User: Here is a 70-residue minibinder: MEDFLDEEEVLEFFLIALDFMEELDEDESLSKEEVWSKAIDLAAEEFKRRNPNPKYENADFHFNVESLPR

Its target is a hexapeptide-repeat transferase protein from Hyphomicrobiales: MLVKIRDIPSSLWATAAFRWAGARGAIVIVEGRHPVLYTDGSIKCGRLFLRCKTIAIELGAAKNGSLVVGERVFINTGATIVATHSIELGDHCLIGDLVAIFDSDYHSMEPSRPIRTAPVRLGVNVWVGRSATILPGVTIGDHAVIAAGSMVTDDVPARTLMAGVPARPIRTLDIPDGWRRE

Co-folded model of the target and the binder:
Amino acid sequence: MLVKIRDIPSSLWATAAFRWAGARGAIVIVEGRHPVLYTDGSIKCGRLFLRCKTIAIELGAAKNGSLVVGERVFINTGATIVATHSIELGDHCLIGDLVAIFDSDYHSMEPSRPIRTAPVRLGVNVWVGRSATILPGVTIGDHAVIAAGSMVTDDVPARTLMAGVPARPIRTLDIPDGWRRE
Amino acid sequence: MEDFLDEEEVLEFFLIALDFMEELDEDESLSKEEVWSKAIDLAAEEFKRRNPNPKYENADFHFNVESLPR
């Protein structure tokens, strides 16, 4: 992978920010605009690639939140992934532009019910299409694909193409264990 | 075309810069912005010293202070 020299300062800033939040081995590469980073919580991270074009990425962990990002994860412009409780992205996840991942609803639906807060976990090599939304408590199995614009309200089995609002299984994907999307 | 670093060069530059940042952060007279700016300049010089190549001599590693969070 090649990194433009003009992107080194912002990438170094992002790397340092994550390392100070606990991600001691992090290498965060930023192409384009400066992302909005939330570092009051705990972050663990490998090599992470952020493409921040016209809309800034919002990424990190709020106070008391935990974000774990595997190796070689890619996140596209305008995505919002801020752990208020627990968000985990496995190795080689591809996160499309404008994707939103929530581990909390932030507000109660009714006075008698608590704010829903529950961990979100993505397995290895998951592709989340442009503008998809993942709701609190969802676990997505390895090699799954979430079609663009989908709203994922329930767990997704491995190697499954999901689509729709709410997302439903479309078909099983034939993906060898060692294959990674490019 | 624009000048690029590969993954190994990026890692080397980052490790040099992070070491300088840690040292400079001990100086309480420096603001966070000053620590970053100085560390990048020092890392660029050290990186160029370790990797003598005309490609890097004219490369601009300057840090944009206005892009830092407070």

How does the starting design sit?

Reply: A short binder strand pairs with the target's backbone around Val3. The binder's first helix lies along a largely hydrophobic surface that includes target Ile8, Leu12 and Ile27. Its second helix reaches target Trp13 and Trp20, and its long closing loop touches target Ile5, Pro9 and Trp13. All structures and binding changes here are computed, not measured.

User: Binder Leu11, in the first helix, rests on target Ile27. Does L11V compromise binding relative to the parent sequence, the best design so far?

Reply: No, it is predicted to match it, so the parent stays. Valine still reaches Ile27, suggesting that a shorter hydrophobic side chain suffices.

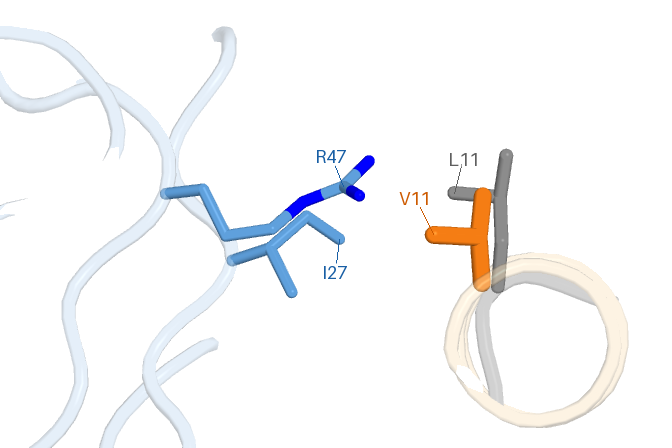
L11V beside target Ile27 and Arg47, with the old side chain gray, the new one orange and target residues blue. These views use one predicted model apiece and draw its polar contacts as dashes; a bond that most other predictions lack is treated as absent in the text.

User: Phe13, in the same helix, touches target Ile8. Does F13W compromise recognition of the target?

Reply: Yes, predicted recognition suffers, and the swap is dropped. The mutant has no reliable modelled placement, so crowding by the larger ring is only a guess.

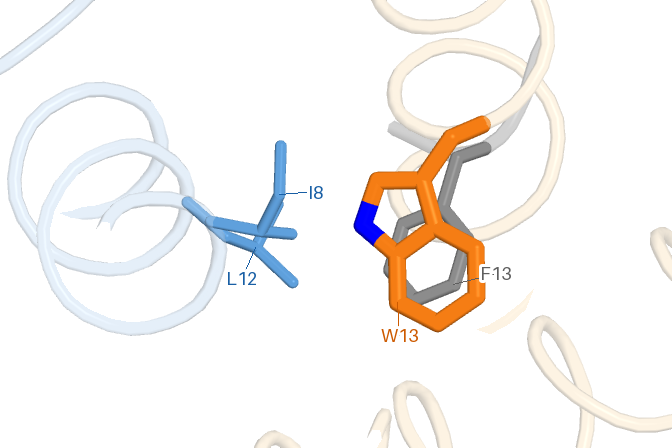
F13W near target Ile8 and Leu12.

User: Binder Phe14 nestles among target Ile8, Ser11, Leu12, Thr15, Ile27 and Ile29. Would F14S be a step backward?

Reply: Yes, binding is expected to worsen, so Phe14 stays. No convincing complex emerges. A small, polar serine probably leaves this hydrophobic hollow unfilled.

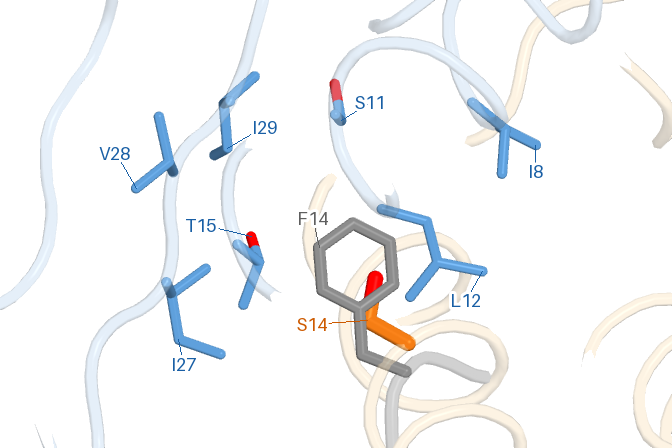
F14S with target Ile8, Ser11, Leu12, Thr15, Ile27, Val28 and Ile29.

User: Glu7, early in the binder's first helix, forms salt bridges with target Arg47 and Arg72, and both touches Met1 and hydrogen-bonds to its backbone. How should E7I rank against the parent?

Reply: Level in predicted binding, and it is not adopted. Isoleucine keeps the backbone bond and leans against Arg47. The salt bridges may contribute little, or the new packing may offset their loss.

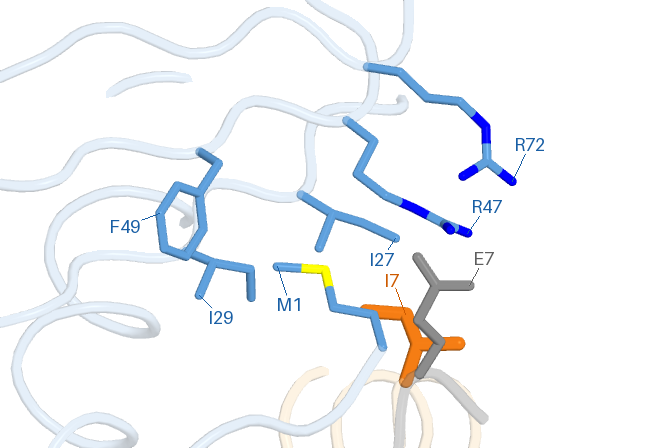
E7I with target Met1, Arg47, Phe49 and Arg72 among the residues shown.

User: Phe61, in the binder's closing loop, contacts target Ile5 and Ile8. Does F61Y compromise binding?

Reply: No, the prediction is about the same, and the parent stands. Tyrosine keeps Ile5 but loses Ile8, apparently at little cost.

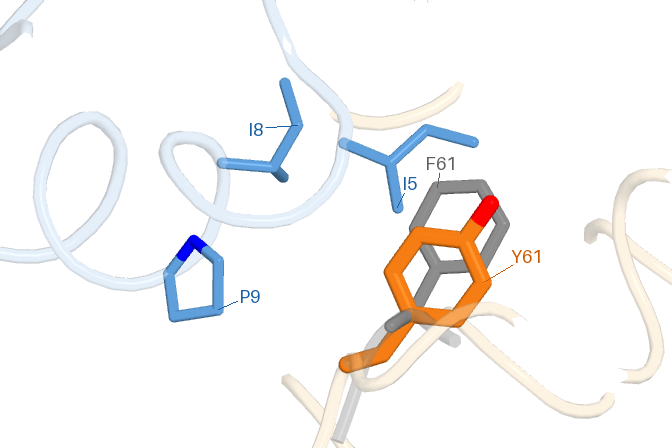
F61Y near target Ile5, Ile8 and Pro9.

User: Phe4, on the binder's strand, lies against target Leu2, Val3 and Lys4, while Leu68, in its closing loop, meets target Trp13. Does F4D+L68V compromise recognition?

Reply: Yes, recognition is predicted to decline, and neither swap is kept. The mutant's position on the target is uncertain. Aspartate removes a hydrophobic ring and suits strands poorly, while valine shortens the reach toward Trp13, so either could be responsible.

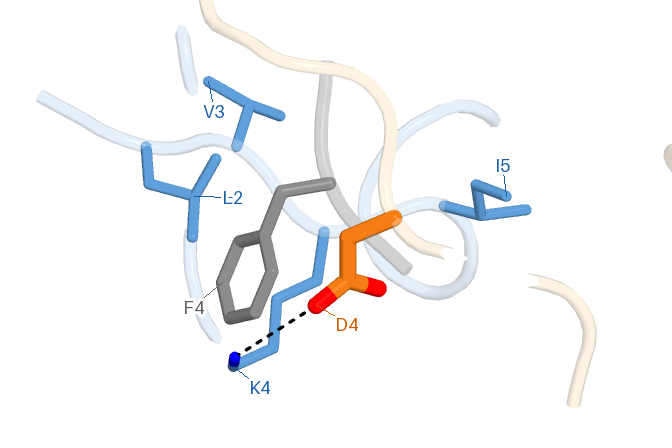
The F4D swap beside target Leu2, Val3, Lys4 and Ile5.

User: Trp36, in the binder's second helix, touches target Trp13, Ala16 and Trp20. Would W36F be a step backward?

Reply: No, it is a predicted step forward and becomes the parent sequence. Phenylalanine retains Trp13 and trades Ala16 and Trp20 for Leu12. The smaller ring may fit more comfortably against this target helix.

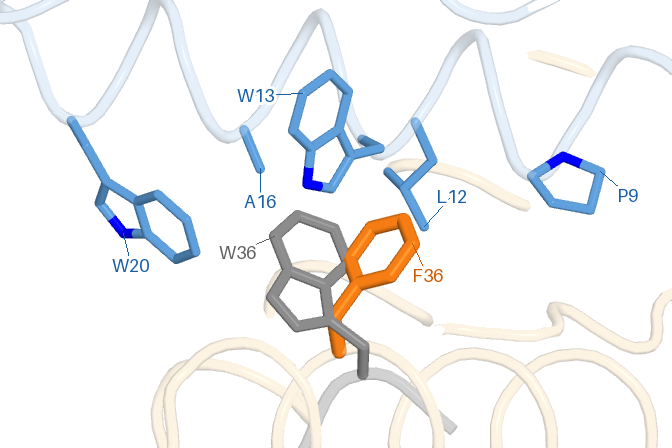
W36F with target Pro9, Leu12, Trp13, Ala16 and Trp20.

User: In the same binder helix, Lys32 rests on target Trp20, and Ile40 on target Pro9 and Leu12. Where does K32R+I40M rank?

Reply: Alongside the parent in computed binding, so neither is carried forward. Both new side chains keep the old partners, plausibly because one remains long and positive and the other hydrophobic.

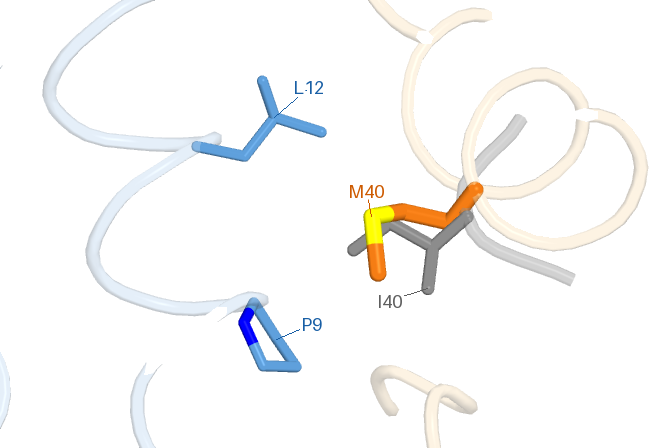
The I40M swap beside target Pro9 and Leu12.

User: Binder Phe14 still sits in its hollow between target Leu12 and Ile27, with Ile40 on target Pro9 and Leu12. Does F14Y+I40K compromise binding?

Reply: Yes, predicted binding is weaker, and the parent stays. Tyrosine hydrogen-bonds to target Ser11 and to the backbone of Ser11, Leu12 and Val28, but loses its packing against Ile8 and Ile29. Lysine keeps Pro9 and loses Leu12. The new bonds may not repay the cost of putting polar groups on a hydrophobic surface, though the blame cannot be assigned to either swap.

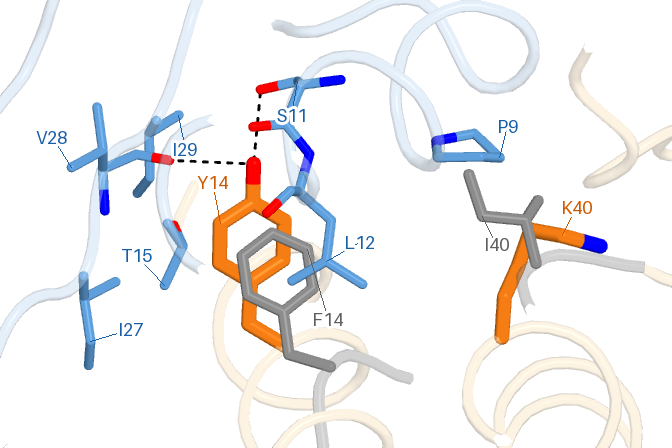
F14Y+I40K with target residues including Pro9, Ser11, Leu12, Ile27 and Val28.

User: Met21, in the binder's first helix, now touches target Ala16. Does M21I compromise recognition?

Reply: No, modelled recognition is essentially unaffected, and Met21 is retained. Isoleucine contacts target Leu12 instead, seemingly an even exchange of hydrophobic partners.

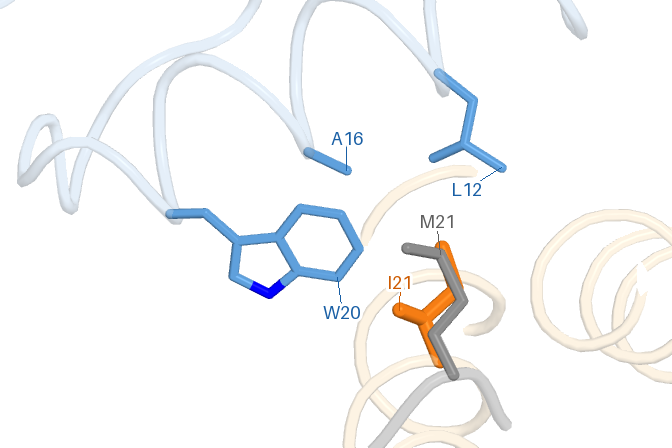
M21I near target Leu12, Ala16 and Trp20.

User: Ala59, in the binder's closing loop, touches target Ile5. Would A59V be a step backward?

Reply: No, the prediction is closer to standing still, and the parent is unchanged. Valine also meets Ile5, so there seems to be room for a larger side chain.

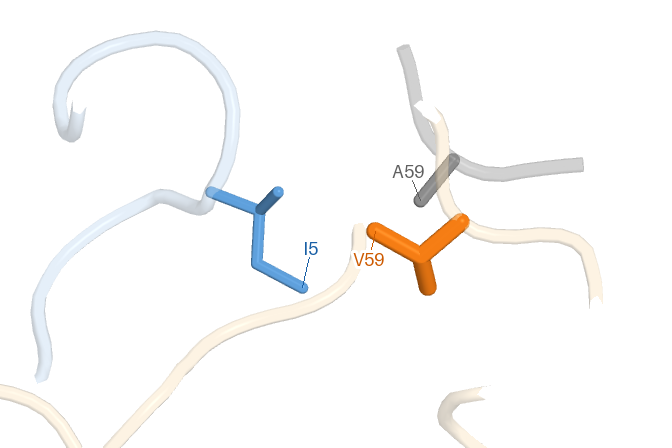
A59V beside target Ile5.

User: Leu5, on the binder's strand, makes a backbone hydrogen bond with target Val3 and packs against Ile5 and Ile8. How should L5I rank?

Reply: Below the parent in predicted binding, so Leu5 stays. Isoleucine preserves those interactions and adds packing against Val3, so its own contacts don't explain the decline. Binder Phe14 does lose target Ile8, hinting that branching nearer the backbone disturbs the neighboring fit.

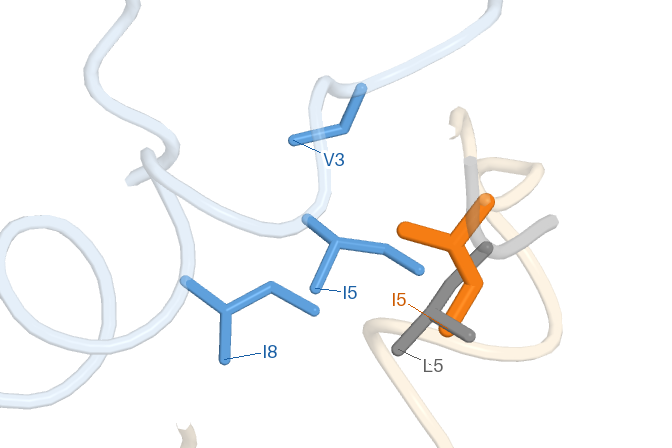
L5I with target Val3, Ile5 and Ile8.

User: Pro69, near the binder's tail end, now lies against target His34 and Val36. Does P69K compromise binding?

Reply: No, it is expected to match the parent and is not taken up. Lysine finds no lasting partner on the target, suggesting that the proline's contacts are dispensable.

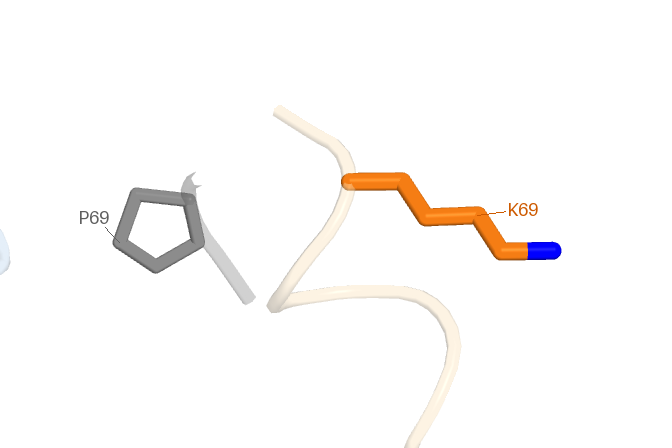
P69K, with the old binder laid onto the new pose and no target residue close enough to draw.

User: Back to binder Leu5, paired with target Val3 and touching Ile5 and Ile8. Does L5R compromise recognition?

Reply: Yes, computed recognition is poorer, and the swap is discarded. No dependable binding arrangement appears. Arginine's charge is probably unwelcome among these hydrophobic side chains, and with the isoleucine result, the site looks sensitive to shape as well.

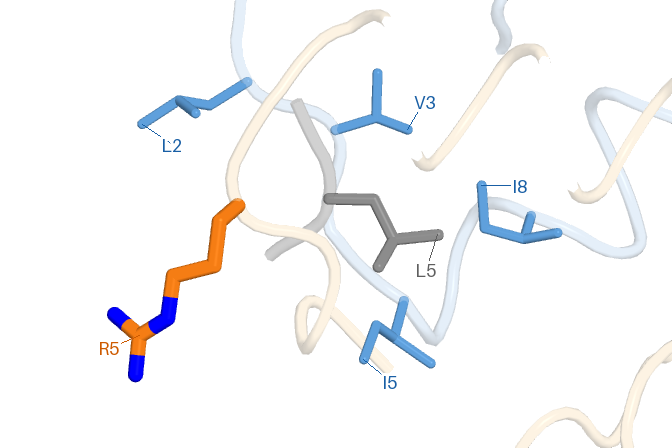
L5R laid onto the earlier design's pose, near target Leu2, Val3, Ile5 and Ile8.

User: Phe63, in the binder's closing loop, now contacts target Pro9, Trp13 and His34. Would F63L be a step backward?

Reply: No, predicted binding improves, and this mutant becomes the parent sequence, carrying W36F too. Leucine rests against target Arg6 instead. Binder Phe36 and Val65 gain contact with target Pro9, and Met21 regains target Leu12. Removing the ring may let the loop and helices settle more favorably.

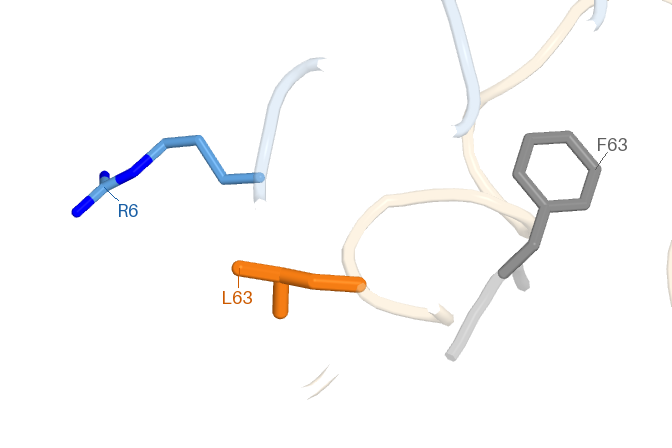
F63L beside target Arg6, with the old binder laid onto the new pose.

User: In this parent, Leu11 touches target Ile27 and Ala59 touches target Ile5. How should L11V+A59I rank?

Reply: Far above the parent in predicted binding, and both swaps are kept. Each residue holds its partner. Binder Glu2 gains a salt bridge with target Lys4 and Glu7 gains contact with target Phe49, while Phe14 loses target Ile29 and Phe61 loses target Ile5.

Isoleucine may cover Ile5 more fully, but these shifts don't clearly explain so large a gain. L11V alone and A59V were each neutral in earlier parents, and A59I never appears alone, so the credit belongs to the pair.

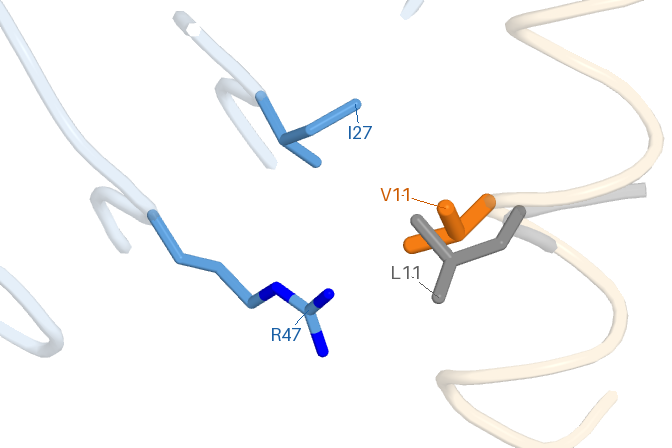
The L11V swap beside target Ile27 and Arg47.

User: Which design is best overall?

Reply: That last mutant, L11V+W36F+A59I+F63L relative to the start. It is predicted to bind far better than the starting design, with a confidently modelled interface.

Its sequence is: MEDFLDEEEVVEFFLIALDFMEELDEDESLSKEEVFSKAIDLAAEEFKRRNPNPKYENIDFHLNVESLPR

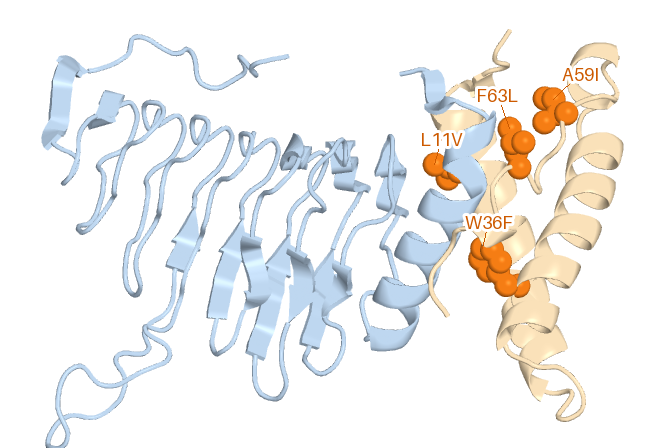
The whole final complex, with the target pale blue, the binder pale orange and the side chains that differ from the start as orange spheres.

User: What does this target want from a binder?

Reply: The predictions favor a paired strand beside a closely fitted hydrophobic surface. On the binder's strand, Phe4 covers target Leu2 through Lys4, and position 5 prefers leucine to isoleucine or arginine. In the first helix, they favor Phe13 against target Ile8 and Phe14 in the hollow bounded by target Ile8, Leu12 and Ile27.

Elsewhere they favor moderate bulk: phenylalanine at binder position 36 against target Leu12 and Trp13, leucine at 63 by target Arg6, and Val11 together with Ile59 against target Ile27 and Ile5. Binder Glu2, Glu7 and Glu8 meet the target's positive side chains, although Glu7 appears replaceable, and positions 21, 61 and 69 tolerate the swaps tried.

The predictions argue against enlarging binder Phe13, replacing Phe14 with serine or putting a charge at position 5. F4D+L68V and F14Y+I40K are also disfavored, though only as pairs. Extra contacts or hydrogen bonds do not guarantee stronger predicted binding here, and a smaller side chain can fare better than a larger one.